The starting design was a helical minibinder of 74 residues, and its target was an Hpt domain-containing protein from Coprobacillaceae, possibly one domain of a longer chain. All structures and binding effects described here were predicted by computation, not measured at the bench.

Target sequence: MNLKEAYQQFGGDYQGVMTRLQNEEMITRLAKKFIDDESYQSLKENLEKNNIDEAFRFVHTLKGICSNFGFNDLYESSCLLTEELRNRQTEHVEEYFKKITNDYEKVIQALKQLD

Starting binder sequence: MDDDFLEDAAEFLVRKMRRLAELRQQGNRAGARAVKREIIEAFALMSILLDDEELEELARRIEREKEEAARERR

Predicted starting complex, target first:
């Protein structure tokens, strides 16, 4: 699977990331580094421990990564949780994190299939 | 981290920095702003995804690329 096909699979902004970074091979290798990025797992662990300040840091980092790569769905779900935690609200945390998990798994599944 | 990746990343950044300088010299304000944004966004992403050792190596390779480019222009 090539980079364009992976972006099609998870519904990302391929044109946007190509405009920003221009080098498809470099983008592919950075995207593979995202597979090993700890932000999602650290977010999960800190939410489980009710460490809201740390969870905010990791979801804010995850949001930034998604903005740069054009991971649209994961960007939007990360925004929802970022704002919930910014306001120190916990009413929707479980719901928003479930959305993040679903969107994250779509991206990771596609990225693991890159040549 | 692959040496080929860090080499490619350094080459990309140096090429963009050189392009930025060219656009500024030409007075192309809009083009310079766009290239500057590309550099900032690429570096921000690399800063998040690369560890400290990889970032140190990237910095060394950027310097080597700049020195090699300067020598070739002479």
């Amino acid at each position: 699977m090539n980079l364009k096909e992976a972006y099609q699979q998870f519904g990302g902004d391929y044109q946007g990331v190509m405009t920003r970074l221009q080098n498809e091979e470099m983008i592919t290798r950075l995207a593979k580094k995202f597979i090993d990025d700890e932000s999602y797992q650290s977010l999960k662990e800190n939410l489980e421990k009710n460490n809201i300040d740390e969870a905010f840091r990791f979801v804010h980092t995850l949001k930034g990564i998604c903005s740069n790569f054009g991971f649209n769905d994961l960007y939007e779900s990360s925004c929802l949780l970022t704002e919930e935690l910014r306001n120190r609200q916990t009413e929707h945390v479980e719901e928003y994190f479930k959305k993040i998990t679903n969107d994250y798994e779509k991206v990771i599944q596609a990225l693991k299939q890159l040549d | 981290m692959d040496d080929d990746f860090l080499e490619d990343a350094a080459e990309f950044l140096v090429r963009k920095m050189r392009r930025l300088a060219e656009l500024r010299q030409q007075g192309n304000r809009a083009g310079a702003r766009a290239v500057k944004r590309e550099i900032i966004e690429a570096f921000a992403l690399m800063s998040i995804l690369l560890d400290d050792e990889e970032l140190e190596e990237l910095a060394r390779r950027i310097e080597r690329e700049k020195e090699e480019a300067a020598r070739e222009r002479r």

The binder laid its first two helices across a mostly helical face of the target. From helix 1, F5 rested against the target's R29 and L30, and F12 against its L21 and M26. From helix 2, L45, M46, I48 and L49 covered a patch that included the target's M26, L30, I65 and F69.

Polar contacts ringed this greasy center. The binder's D2 and E54 formed salt bridges with the target's R29 and K33, respectively, and its K16 and E38 hydrogen-bonded to the target's Q22. The binder's D8 lay near a like charge, the target's E25. Each mutant carried one swap, made on the running best and compared with it.

## Mutant 1: position 12

The bottom line on F to V at position 12 was improved predicted binding. In helix 1, F12 had lain against the target's L21 and M26, and the smaller valine kept the contact with M26. The binder's K16 also gained a hydrogen bond to the backbone of the target's R20, so removing the ring may have let the helix settle more comfortably. This mutant became the running best.

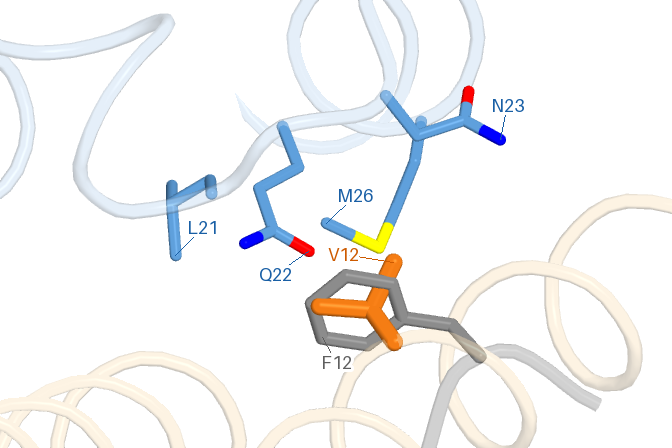
F to V at position 12 near the target's L21, Q22, N23 and M26, with the old side chain gray, the new one orange and target residues blue. Dashes in these pictures mark polar contacts in a single prediction; some don't hold up in repeat predictions, and the text doesn't count them.

## Mutant 2: position 42

Judged against the running best, the mutant with A to I at position 42 had a predicted hold that was neither firmer nor looser. In helix 2, A42 had only grazed the target's L21 and N68, whereas isoleucine sat properly against L21. The backbone of the binder's E41 gained a hydrogen bond to the target's N68, but the binder's M46 lost the target's M26. Gains and losses perhaps canceled, and alanine stayed.

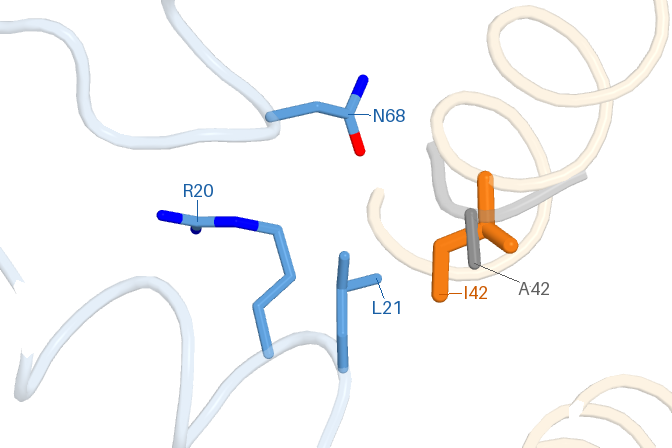
A to I at position 42, with the target's R20, L21 and N68.

## Mutant 3: position 46

If M to W at position 46 were made, the modeling indicated, binding would probably be severely compromised. M46, in helix 2, had nestled against the target's M26 and L30, but with tryptophan no reliable bound arrangement emerged. A flexible methionine can bend to fit a space that a broad, rigid ring presumably could not enter. The swap was dropped.

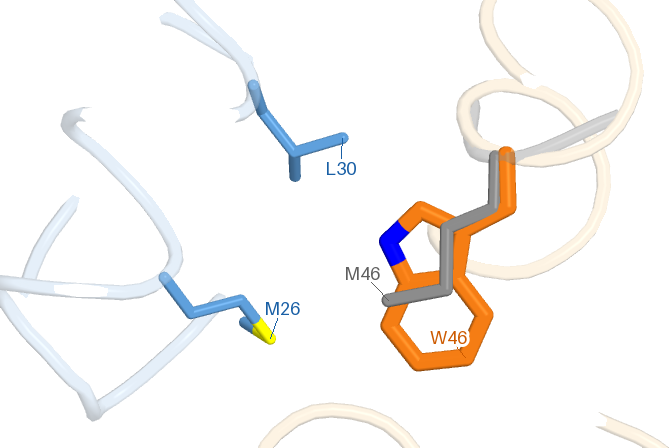
M to W at position 46, with the target's M26 and L30.

## Mutant 4: position 15

Predicted binding strength with R to K at position 15 seemed level with the running best. R15, in helix 1, had hydrogen-bonded to the target's Q22, which the shorter lysine merely brushed. That bond apparently added little, as often happens where water can substitute for a partner. Arginine was retained.

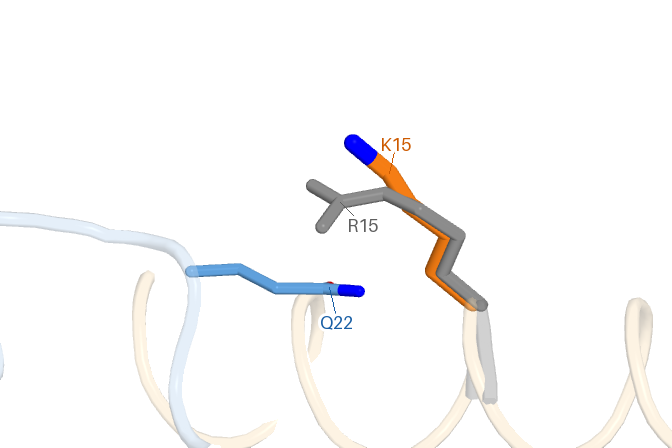
R to K at position 15, with the target's Q22.

## Mutant 5: position 49

Modeling suggested that, upon the swap of L to R at position 49, the binder lost much of its affinity. L49, at the end of helix 2, had fitted among the target's L30, K33, D37 and F69. The arginine mutant could not be placed on the target with confidence. Burying a charge against nonpolar side chains, and beside the target's positive K33, was a likely cost. Leucine stayed.

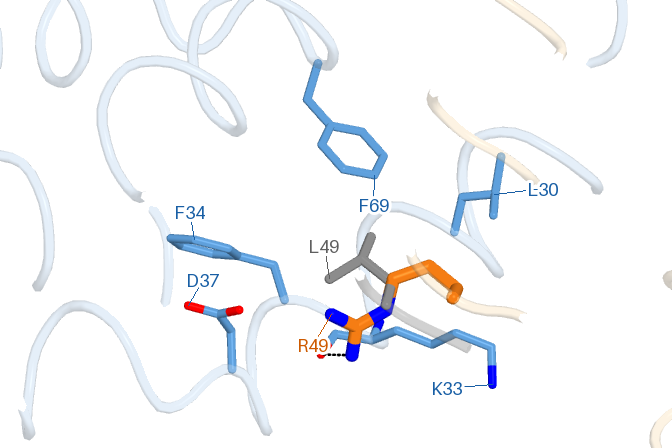
L to R at position 49, with the target's L30, K33, F34, D37 and F69.

## Mutant 6: position 45

In the model, L to F at position 45 probably left the binder holding the target less tightly. L45, in helix 2, had met the target's I65, N68 and F69. Phenylalanine kept F69, made a backbone hydrogen bond to N68, and reached the target's V17, R20, L21, I27 and L30, but left I65.

The binder's I48 moved off the target's T61 and onto N68 and F69, while the binder's K16 lost its bond to R20 and its M46 lost M26. The ring seemed to win its new contacts by disturbing the surrounding fit, and it was not kept.

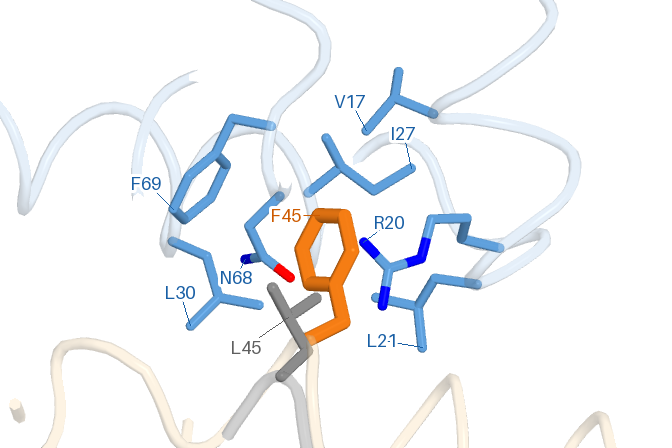
L to F at position 45, the old binder overlaid on the new arrangement, with the target's V17, R20, L21, I27, L30, N68 and F69.

## Mutant 7: position 42

For A to N at position 42, the bottom line was far poorer predicted binding. Alanine had sat lightly by the target's L21 and N68, and asparagine gave no dependable complex. Since isoleucine had been tolerated, size alone was an unlikely cause. More plausibly, the polar amide lost its water without finding partners beside L21. The running best stood.

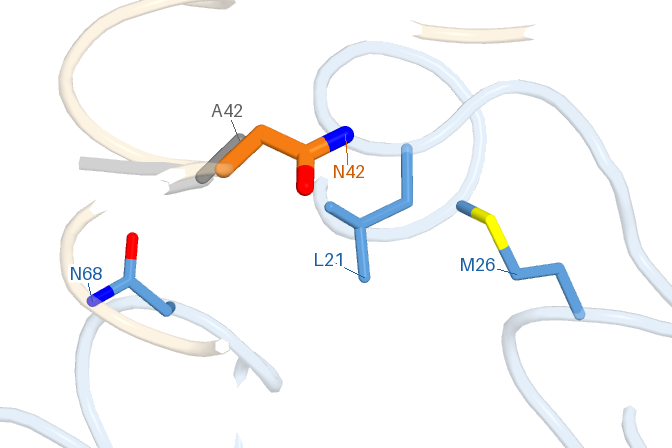
A to N at position 42, with the target's L21, M26 and N68.

## Mutant 8: position 49

Set against the running best, the mutant with L to P at position 49 had a much looser predicted hold. Leucine had reached the target's L30, K33, D37 and F69, whereas proline yielded no trustworthy binding geometry. Like arginine, it removed a well-fitted nonpolar side chain, and it may also have distorted helix 2, since proline cannot donate a backbone hydrogen bond. It was discarded.

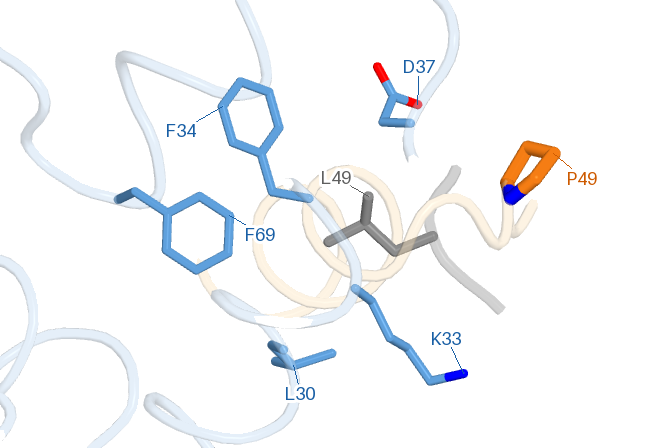
L to P at position 49, overlaid on the earlier design's arrangement, with the target's L30, K33, F34, D37 and F69.

## Mutant 9: position 1

Were M to S at position 1 made, binding would probably be improved, according to the prediction. In the running best, M1 sat in the loop before helix 1 and made only glancing contact with the target's R29. Serine hydrogen-bonded to R29 through the backbone, so a small polar residue may simply have let the chain end approach more closely. This mutant became the running best, now carrying S1 and V12.

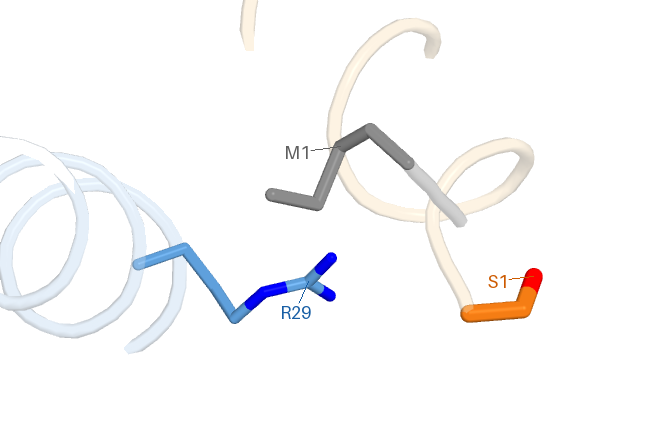
M to S at position 1, the old binder overlaid on the new arrangement, with the target's R29.

## Mutant 10: position 45

With L to V at position 45, computed binding strength seemed far lower than for the running best. Valine still touched the target's N68 and F69 but no longer reached I65. Both the larger phenylalanine and the smaller valine had now given up I65, which suggested that this site needed leucine's particular length and shape. Leucine remained.

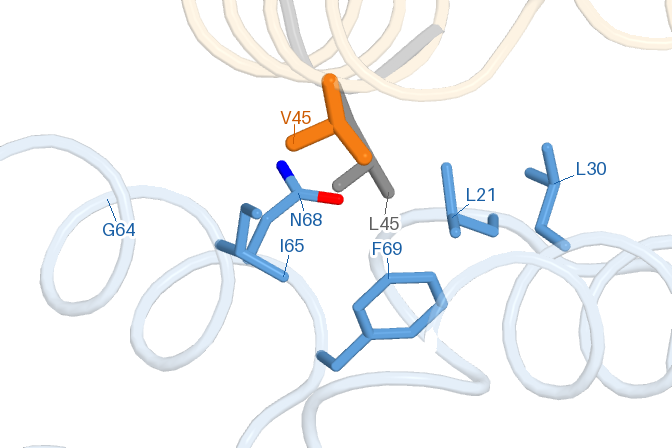
L to V at position 45, with the target's L21, L30, G64, I65, N68 and F69.

## Mutant 11: position 46

Modeling suggested a large loss of affinity upon M to E at position 46. Methionine had lain against the target's M26 and L30, and the glutamate mutant found no convincing way to dock. Glutamate is close to methionine in length, but its charge is costly to bury. Together with tryptophan, it pointed to a site that needed a side chain both slender and nonpolar. The swap was set aside.

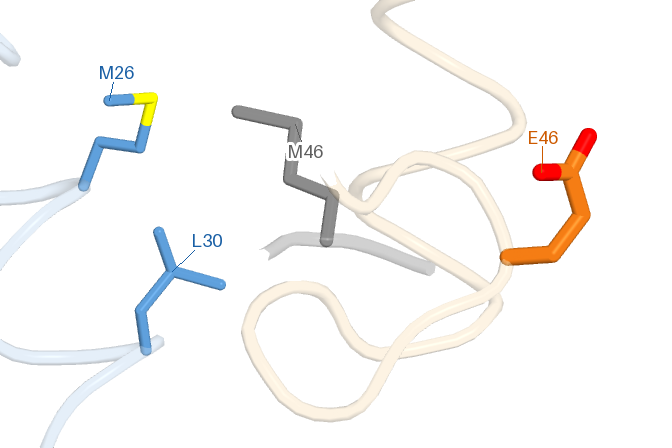
M to E at position 46, overlaid on the earlier design's arrangement, with the target's M26 and L30.

## Mutant 12: position 9

Probably, A to K at position 9 left the binder attached far less tightly in the prediction. A9, in helix 1, had pressed directly against the target's M26, and with lysine the bound structure became uncertain. A long, charged side chain was presumably a poor match for that nonpolar surface. Lysine was not carried forward.

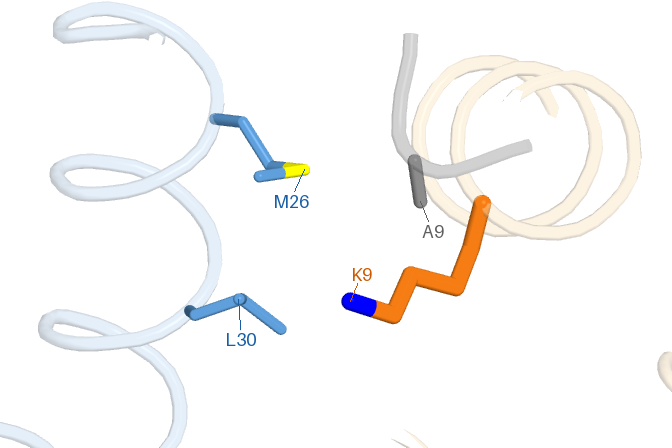
A to K at position 9, with the target's M26 and L30.

## Mutant 13: position 49

The bottom line on L to K at position 49 was much poorer computed binding. In this running best, L49 touched the target's F34 as well as L30, K33, D37 and F69. Lysine, like arginine and proline, produced no reliable complex. Its hydrocarbon stem apparently could not stand in for leucine while carrying a charge at the tip. Leucine was kept.

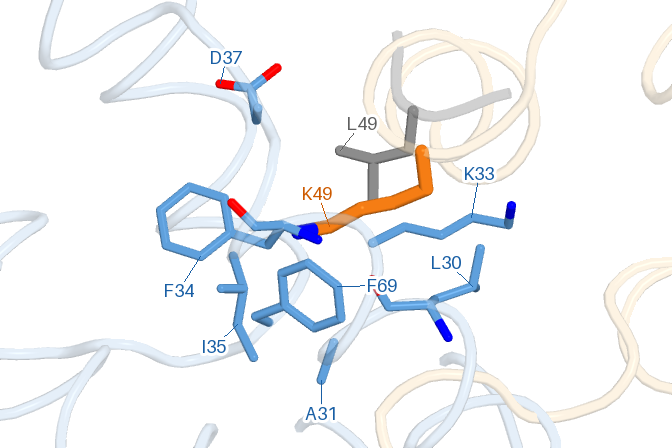
L to K at position 49, overlaid on the earlier design's arrangement, with the target's L30, K33, F34, D37 and F69.

## Mutant 14: position 41

Judged against the running best, the modeled hold with E to P at position 41 was looser. E41, in helix 2, had by now only skimmed the target's N68. Proline made fuller contact with N68, but the binder's L49 lost the target's F34. A proline within the helix may have bent it enough to disturb packing two turns away. Glutamate stayed.

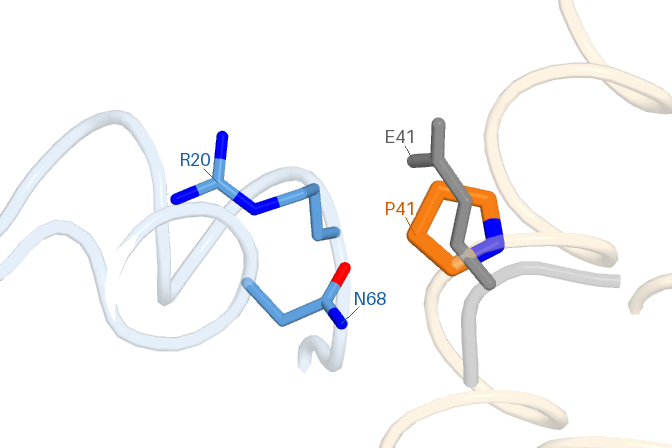
E to P at position 41, with the target's R20 and N68.

## Mutant 15: position 38

If E to K at position 38 were made, binding would be expected to suffer. In the running best, this helix 2 glutamate had no persistent contact with the target, and lysine had none either, so the contacts did not explain the result. Losing a negative charge in the vicinity of the target's R20 was one possibility. The swap was dropped.

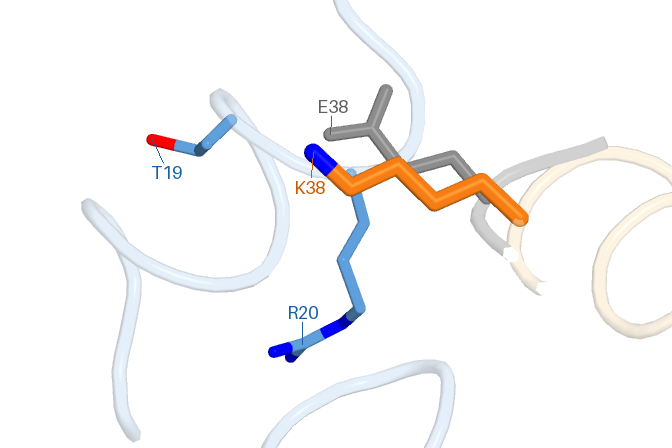
E to K at position 38, with the target's T19 and R20.

## Mutant 16: position 38

Predicted binding strength for E to M at position 38 seemed far below that of the running best. Where glutamate had made no lasting contact, methionine brushed the target's T19 and R20, and the binder's F5 lost the target's K33. These small shifts hardly accounted for so large a drop. Both swaps here removed the acid, but charge alone could not explain why neutral methionine fared worse than lysine. Glutamate remained.

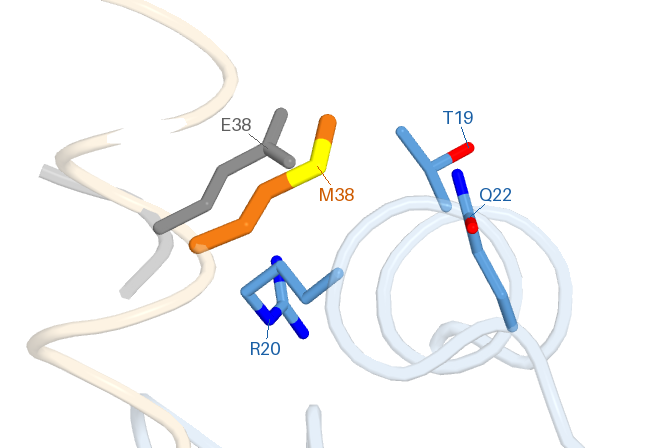
E to M at position 38, with the target's T19, R20 and Q22.

## Mutant 17: position 9

Modeling suggested that, upon A to I at position 9, the binder gained affinity. Isoleucine lay against the target's M26, as alanine had, but offered more nonpolar surface without lysine's charge. The binder's D8 left the like-charged E25 of the target, hydrogen-bonded to its N23 and settled against its M26. The backbone of the binder's E41 also bonded to the target's N68.

These gains seemingly outweighed the contacts lost between the binder's M46 and the target's M26, and between the binder's L49 and the target's D37. I9 joined S1 and V12 in the running best.

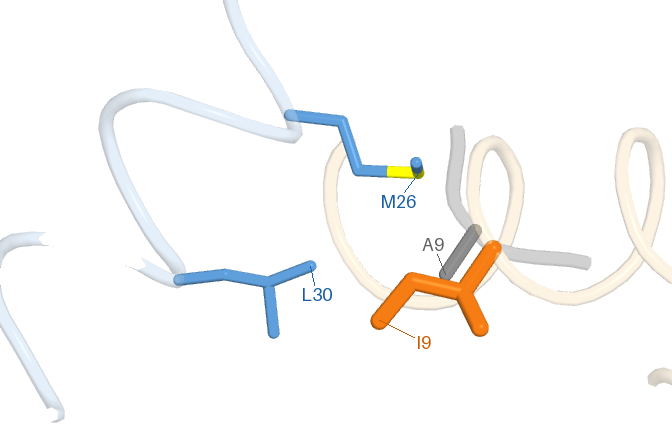
A to I at position 9, with the target's M26 and L30.

## Mutant 18: position 5

Probably, F to Y at position 5 left the binder with a far weaker predicted grip. F5, in helix 1, had spanned the target's M26, R29, L30 and K33. Tyrosine kept R29 and K33 but lost the nonpolar M26 and L30, and the binder's L49 lost the target's F34. The added hydroxyl may have turned the ring away from the greasy center. Phenylalanine stayed.

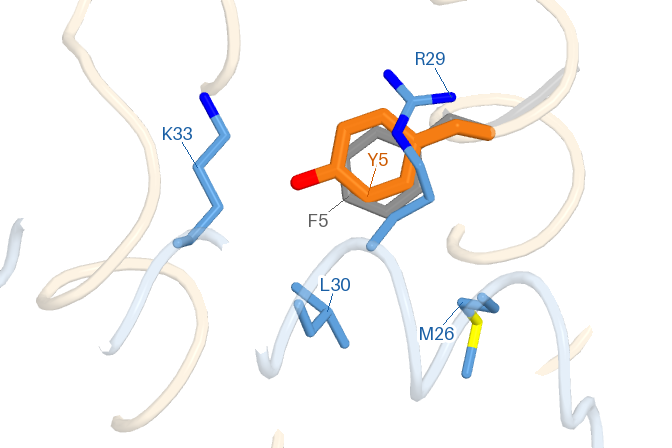
F to Y at position 5, with the target's M26, R29, L30 and K33.

## The final design and the target's preferences

The best design overall was mutant 17, which combined M to S at position 1, A to I at position 9 and F to V at position 12. It was predicted to bind far better than the starting design, and its interface was modeled with confidence.

Final binder sequence: SDDDFLEDIAEVLVRKMRRLAELRQQGNRAGARAVKREIIEAFALMSILLDDEELEELARRIEREKEEAARERR

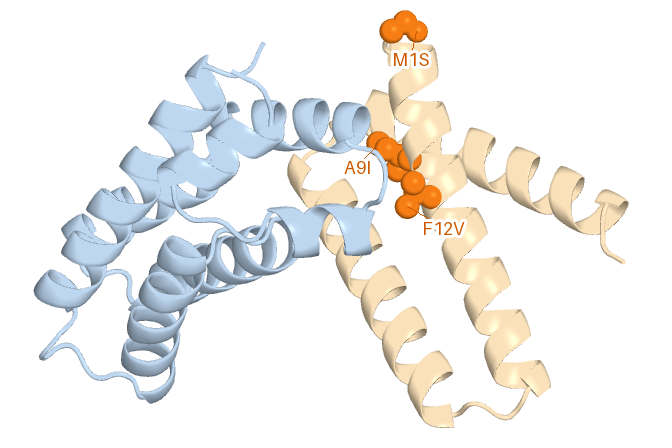
The whole final complex, with the target pale blue, the binder pale orange and side chains that differ from the start as orange spheres.

The predictions favored a closely fitted, nonpolar core. On helix 1, that meant phenylalanine at position 5 against the target's M26 and L30, with branched isoleucine at 9 and compact valine at 12 against M26. On helix 2, it meant leucine at 45 against the target's I65 and F69, flexible methionine at 46 against L30, and leucine at 49 among L30, F34 and F69. Position 42 accepted alanine or isoleucine.

At the rim, the predictions favored serine at position 1 near the target's R29 and, for unclear reasons, glutamate at 38, while arginine and lysine served about equally at 15. The binder's D2 and E54 kept their salt bridges to the target's R29 and K33, though neither was tested by a swap.

The predictions argued against charge at positions 9, 46 and 49, added polar groups at 5 and 42, proline at 41 and 49, larger rings at 45 and 46, and a shorter side chain at 45. Across these mutants, they favored side chains that matched the target's surface while preserving the fit of their neighbors.